Designing a minibinder for an oyster ficolin-like protein

This site on the ficolin-1-A-like protein of Saccostrea mixes aromatic and aliphatic side chains with charged loops and backbone groups, so a binder must cover greasy surface without stranding polar atoms. All structures and binding outcomes here come from computed interfaces, not measurements.

Target sequence: MDGQHVKVYCSFEGNFAWTVFQRMLSGSEDFSRPWGDYVKGFGDLSQEFWLGSEILHLLTTSGNSVLRVDMVDHYGRTTYAEYSTFLIANASNNYTITALGYSGNAGDGEGASWDTWTQITKYLRRSEMKVRRNNS

Starting design, a 79-residue minibinder: MKKEFNLFSVLILAIFLNAKVKKGKNREEQKKVFRKIMEKDGFEEVEPEDEDVLLSYKNDNFIISLRKNGDIKLTARPR

Folding the sequences together gives this model.
Amino acid sequence: MDGQHVKVYCSFEGNFAWTVFQRMLSGSEDFSRPWGDYVKGFGDLSQEFWLGSEILHLLTTSGNSVLRVDMVDHYGRTTYAEYSTFLIANASNNYTITALGYSGNAGDGEGASWDTWTQITKYLRRSEMKVRRNNS
Amino acid sequence: MKKEFNLFSVLILAIFLNAKVKKGKNREEQKKVFRKIMEKDGFEEVEPEDEDVLLSYKNDNFIISLRKNGDIKLTARPR
């Protein structure tokens, strides 16, 4: 997939085409990566991966984007978070994340008594982070 | 042991923070919840960067802030 062109994974759900930029399924991919790997991207687009903060910047800088994160806990329960505005700044601006207009049930749904990162990581079995253009 | 945060894990944390903070009935409850989670995850309080920020916390790689409107602001720091 590396070469002259950027390859992305797209998921079409309802009337929206989503660009998936992160997926965790079984935890076989090691997400404990250096900053440089997060900038460039890592993993396998058909399995578990992080697309790359630089690509995310390019995807989100030209217009308003929606962020959606779908999560599955160890009991198979699904939760989600959605932000009506999402962008990542460039390297000169430290890839600052802007996410506004939160909606969803992540973190406070069924059995969610999370109050630390350690509890969050034990709770989360699967995740998928995706962006789309805001068509409004 | 110290847990390294990265863009994936800090985004998950930010989502969790947003969900928990929005449950607060007022700004003081929101601050209390935010502070509790940040301290448990090893972040240190720092001066807010501007007027629309209530609280700011940092670690080696990230600054996380609670804004007056209840949003979570996330800044990555190069290291």

Each trial substitutes binder residues in the parent sequence, the best design so far, and is compared with it. The parent changes only where stated.

Trial 1 makes I12M, A19M and K20Y in the first helix. I12 packs against target W117, I120, L124 and M129, A19 grazes the surface, and K20 hydrogen-bonds to the target backbone at G107 and A112. The variant's predicted engagement with the target fades. M12 trades target L124 for M71, M19 reaches target A106, and Y20 keeps only the A112 bond, a loss that may contribute.

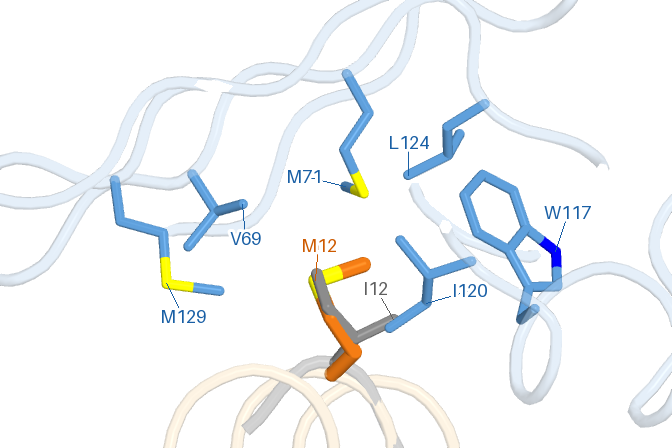
I12M near target M71, W117, I120 and M129, with the old side chain gray, the new one orange and target residues blue. Only one of the repeated predictions is pictured each time, with dashes for its possible hydrogen bonds; the discussion ignores those that don't recur across predictions.

Trial 2 combines F8M, I15Y and L74F. Helical F8 sits among target Q22, M24, F31, Y38, W50 and M129, I15 touches target V69, A81 and Y83, and L74, in the third strand, pairs with target I97. Predicted binding goes down. F74 keeps the pairing, but M8 loses Y38, W50 and M129, and Y15 exchanges its packing for a backbone hydrogen bond to Y83. Poorer hydrophobic filling is a plausible cause.

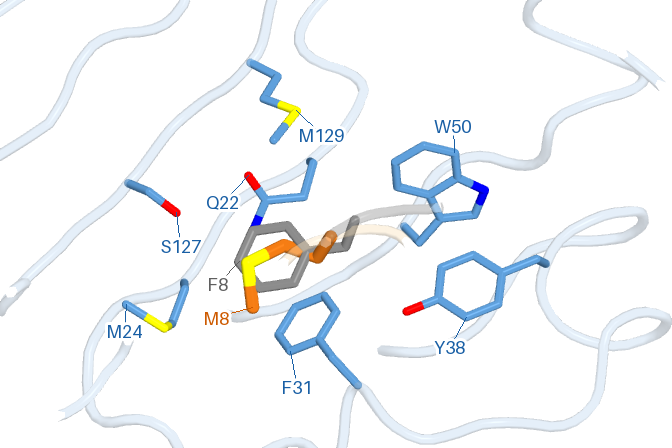
F8M near target M24, F31, Y38 and W50.

Trial 3 is N18L, at a helix position that hydrogen-bonds to target Y83 and touches target Y102. All told, the variant is predicted to bind more strongly, and it becomes the parent. L18 packs on Y83, suggesting that a nonpolar neighbour suits this ring better than an amide. The binder's N-terminal loop also rearranges: N6 gives up its hydrogen bonds, while F5 bonds backbone to backbone with target R33 and packs on target W35.

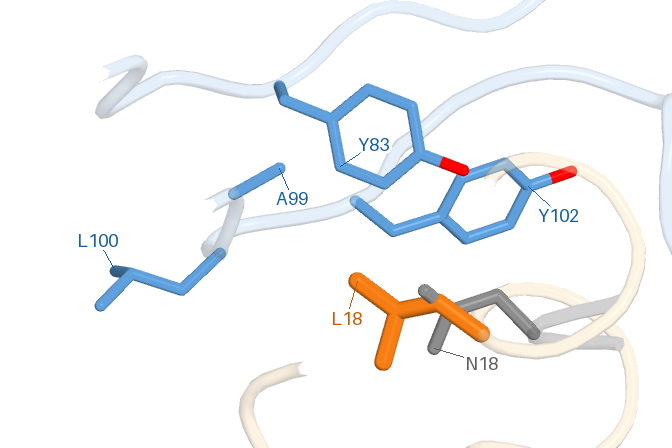
N18L near target Y83 and Y102.

Trial 4 pairs K3R with F5P in that loop, where K3 brushes target R33 to W35 and F5 holds R33 and W35. Modelled engagement fades sharply. R3 finds no steady partner, and P5 moves to target W117. Proline has neither an amide hydrogen nor an aromatic ring, which may explain the lost hold.

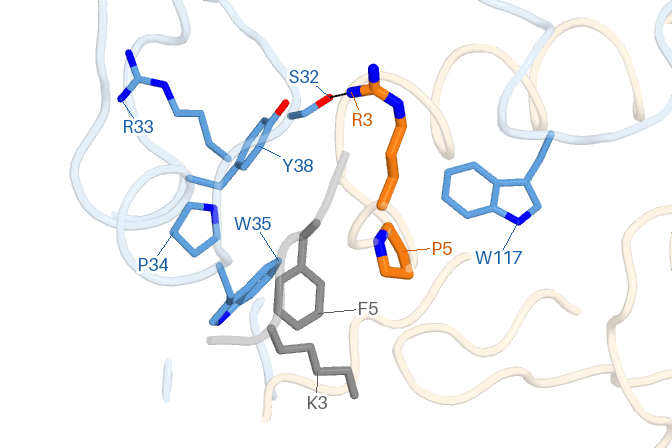
F5P and K3R near target R33, W35 and W117.

Trial 5 makes N6Y and K40D. N6 rests on target F31, and K40, in the second helix, lies at the fringe of target D115 and T116. Binding is predicted to drop steeply. Y6 hydrogen-bonds to target S32, D40 has no lasting contact, and binder I72 loses its backbone bond to target A99. Repulsion between D40 and D115 could play a part.

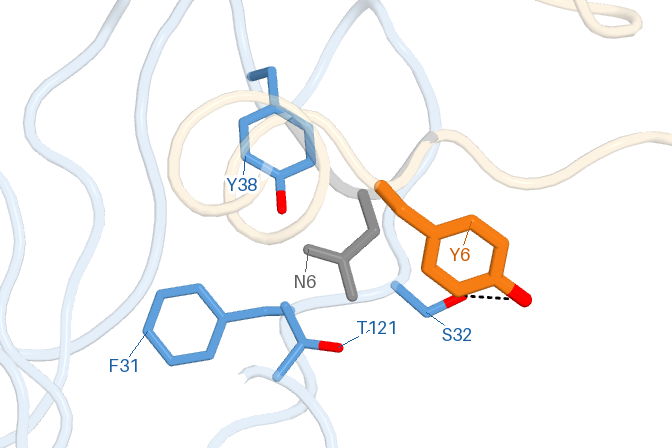
N6Y near target F31 and S32.

Trial 6 combines N6W, K73S and P78L, whose original residues touch target F31, T96, and W35 with N94, respectively. Overall, this variant is expected to bind more weakly. W6 reaches target S32 and W117, S73 makes only glancing contact, and L78 keeps proline's partners. As in trial 5, binder F8 loses target T121, so a large ring at position 6 may disturb nearby packing.

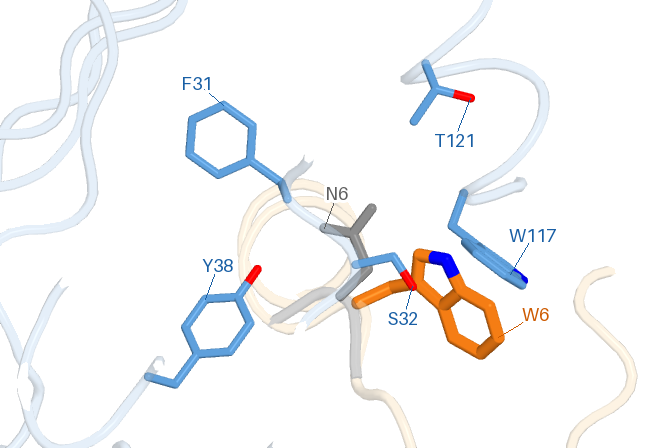
N6W near target F31, S32 and W117.

Trial 7 makes K36N and I72S. K36, in the second helix, has no steady target contact, while I72 pairs its backbone with target A99. Predicted engagement falls away markedly. N36 stays out of contact, S72 loses the pairing, and the pose shifts. Serine may support this strand less well than a large hydrophobic residue, though its effect is not isolated.

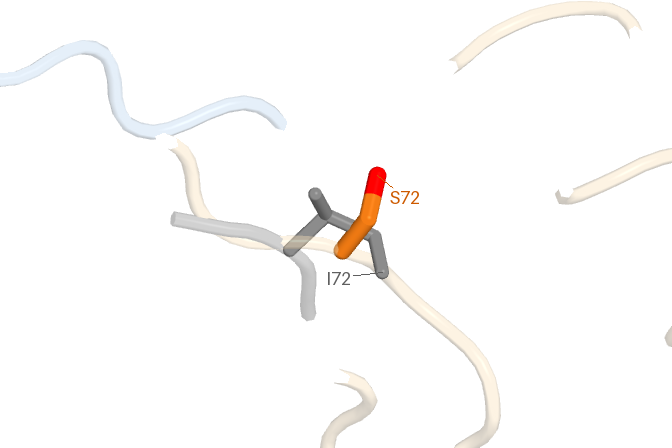
I72S, with no target residue close enough to draw.

Trial 8 is F5P alone, replacing the residue that holds target R33 and W35. Computed binding goes down. P5 has no stable contact, and binder L7 loses its backbone bond to target Y38. Proline is thus costly by itself, probably because the loop cannot keep its arrangement.

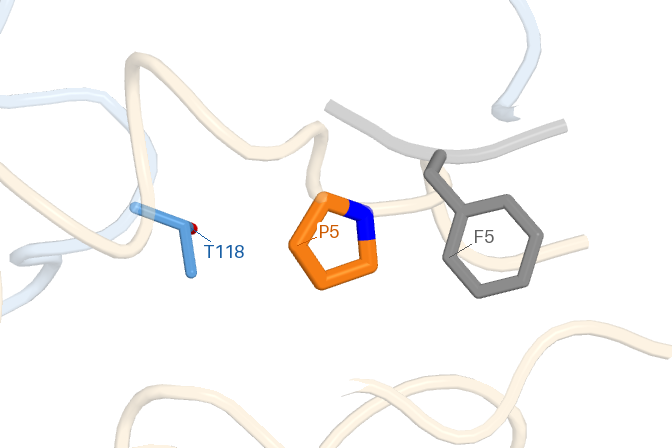
F5P near target T118, with the old binder laid onto the new pose.

Trial 9 is D71K, at a third-strand position touching target T98 and L100. All told, the variant is predicted to bind far more weakly. K71 keeps only L100, and distant binder F5 releases target R33 and W35. The local contacts do not explain so large a drop.

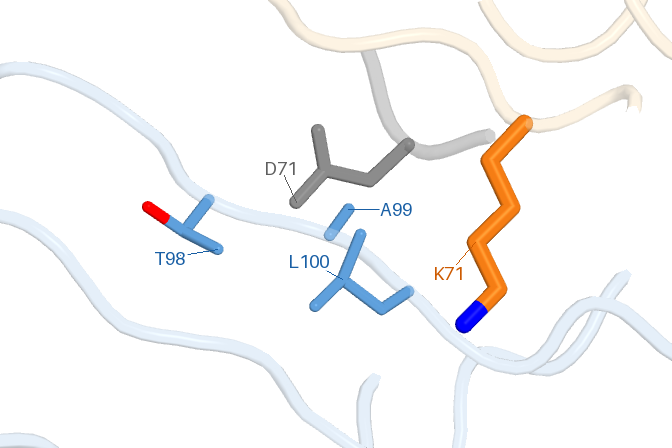
D71K near target T98 and L100.

Trial 10 joins F5P with T75R. F5 holds target R33 and W35, and T75 hydrogen-bonds to target T96. The variant's modelled engagement weakens greatly. P5 lies on target W117, and R75 loses the hydrogen bond. Since F5P alone costs less, the short threonine probably suits this strand better than arginine.

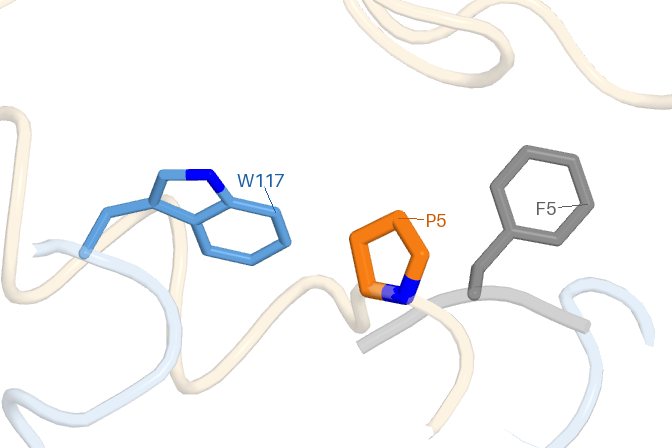
F5P near target W117, with the old binder laid onto the new pose.

Trial 11 combines F5P, I12L and D71E. F5 has its usual partners, I12 touches target M71, I120, L124 and M129, and D71 touches target T98 and L100. Predicted binding declines. P5 moves to target W117, L12 swaps M71 for target T121, and E71 only skims the surface. Proline alone could account for the result.

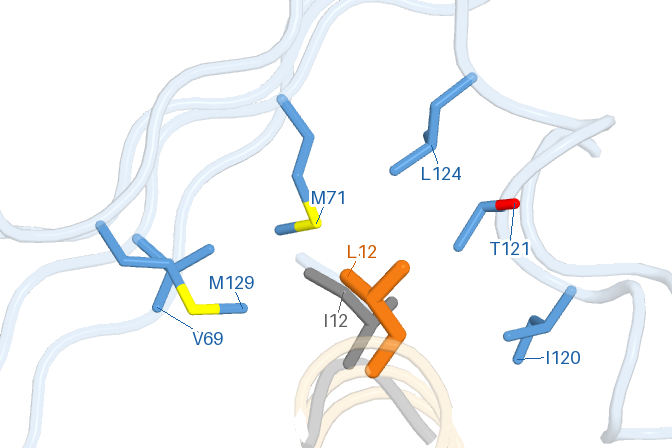
I12L near target I120, T121, L124 and M129.

Trial 12 makes K23P and R67K. Helical K23 packs on target G107 and forms a salt bridge with target D108, while R67, in the second strand, grazes target T98. On balance, weaker binding is predicted. Neither new residue keeps a steady contact. Proline removes the charge pair and may also distort the helix.

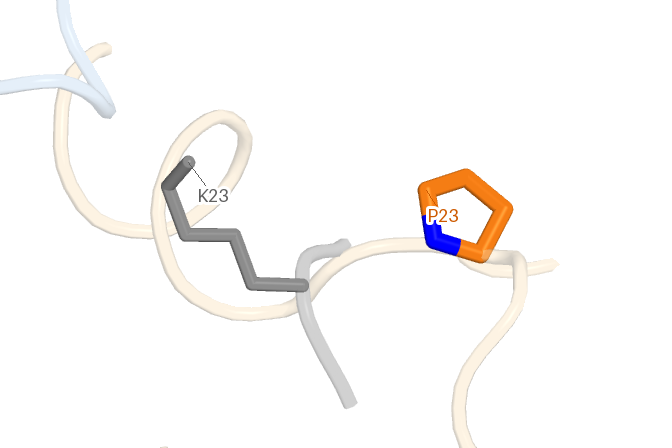
K23P, with the old binder laid onto the new pose and no target residue close enough to draw.

Trial 13 makes D71K, I72M and K73Q, along the strand that touches target T98 and L100, pairs with target A99 and rests on target T96. Predicted engagement intensifies, and all three substitutions enter the parent. K71 and M72 preserve the contacts at their positions, and Q73 hydrogen-bonds to T98. D71K alone fares badly, so its effect evidently depends on its neighbours.

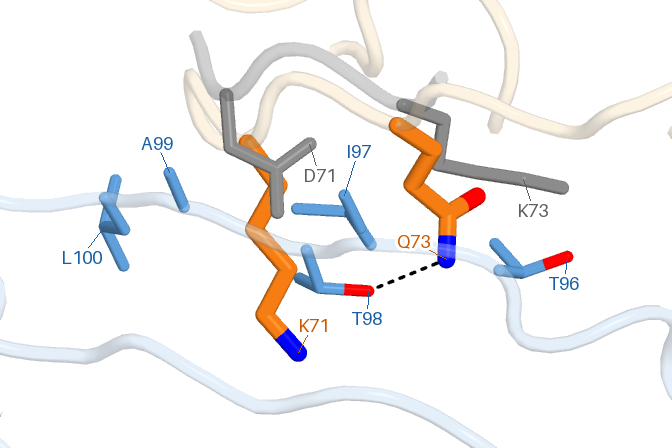
D71K and K73Q near target T96, T98 and L100.

Trial 14 is Q73S, at the residue bonded to target T98. Computed binding stays put, and the parent keeps Q73. S73 scarcely reaches the target, so that hydrogen bond seems dispensable and is unlikely to explain the previous gain by itself.

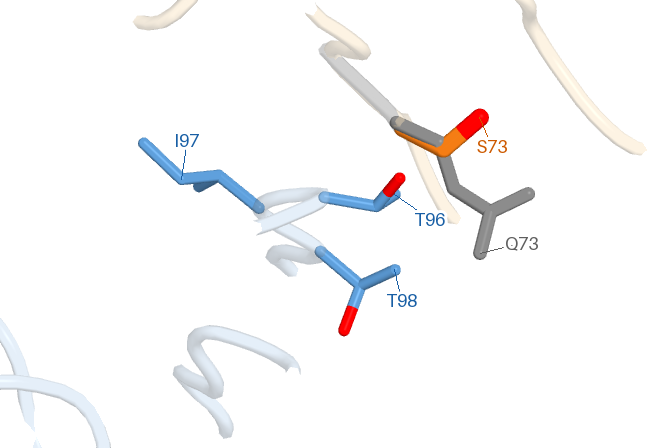
Q73S near target T96, I97 and T98.

Trial 15 is F16Y, at a helix position packed against target M71, T79, A106 and W117. All told, the variant is expected to bind about the same, and F16 stays. Y16 keeps A106 and otherwise touches target G111 and A112, suggesting room for either ring.

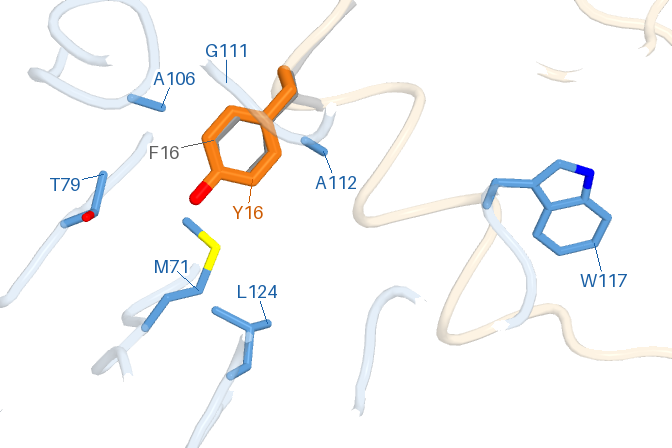
F16Y near target M71, A106, G111 and A112.

Trial 16 pairs K3R with E4R. K3 brushes target R33 to W35, and E4 packs on R33. Modelled engagement grows, and both substitutions join the parent. R3 remains peripheral, while R4 keeps R33 and adds a salt bridge to target D30 and a hydrogen bond to the backbone of target S32. These contacts make R4 the likelier contributor, though it is not tested alone.

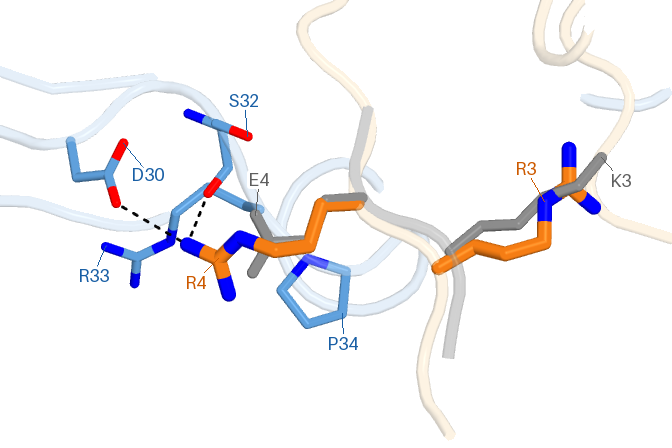
E4R and K3R near target D30, S32 and R33.

Trial 17 combines F5P, I12L and N59K. F5 holds target R33 and W35, I12 touches target I120 and M129, and N59, in the first strand, has no steady contact. Predicted binding goes down. L12 keeps the same partners, P5 lies on target W117, and K59 grazes it. Binder R4 loses target D30 and S32, again suggesting that proline unsettles the loop.

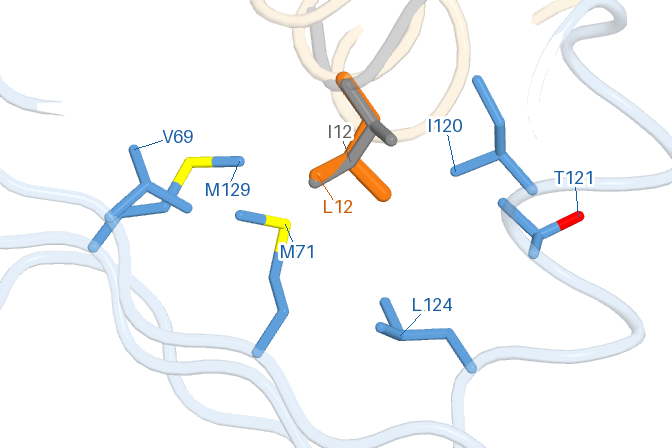
I12L near target I120 and M129.

Trial 18 makes L7E and S9E in the first helix. L7 nestles among target W35, Y38 and W50, and S9 just reaches target T121. Overall, the variant is predicted to bind far more weakly. No reliable bound arrangement emerges, so the new contacts are uncertain. Burying a carboxylate among aromatic rings is a likely cost, though S9E may contribute.

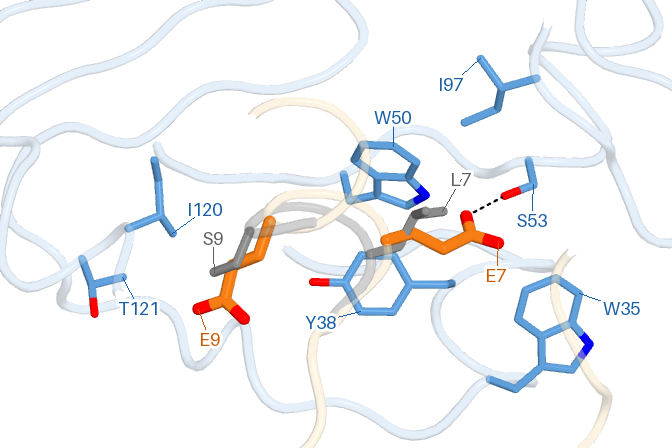
L7E and S9E near target W35, Y38, W50 and T121.

The best design comes from trial 16 and carries K3R, E4R, N18L, D71K, I72M and K73Q. Its interface is confidently modelled, and its predicted binding is far better than that of the start.

Final sequence: MKRRFNLFSVLILAIFLLAKVKKGKNREEQKKVFRKIMEKDGFEEVEPEDEDVLLSYKNDNFIISLRKNGKMQLTARPR

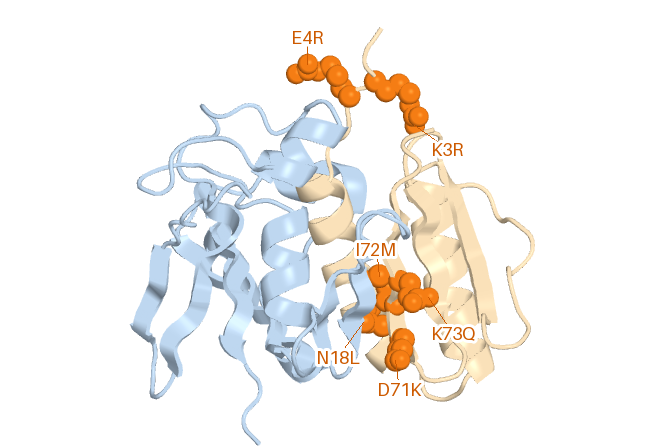
The final complex, with the target pale blue, the binder pale orange and side chains that differ from the start as orange spheres.

The predictions favor a hydrophobic helix face, with binder L7, F8, L11, I12 and I15 covering the target surface around F31, W35, Y38, W50, V69, I120 and M129. Binder position 18 prefers leucine to asparagine beside target Y83, and position 16 accepts phenylalanine or tyrosine. In the binder's loop, they favor phenylalanine at 5 against target W35 and arginine at 4 near target D30. The binder's third strand pairs with target I97 and A99, and does best with K71 and M72 together and threonine at 75, while 73 accepts glutamine or serine.

The clearest things to avoid are proline at binder position 5 and D71K on its own. Evidence from combined substitutions also argues against acids at 7, 9 or 40, large rings at 6, methionine at 8, proline at 23, serine at 72 and arginine at 75.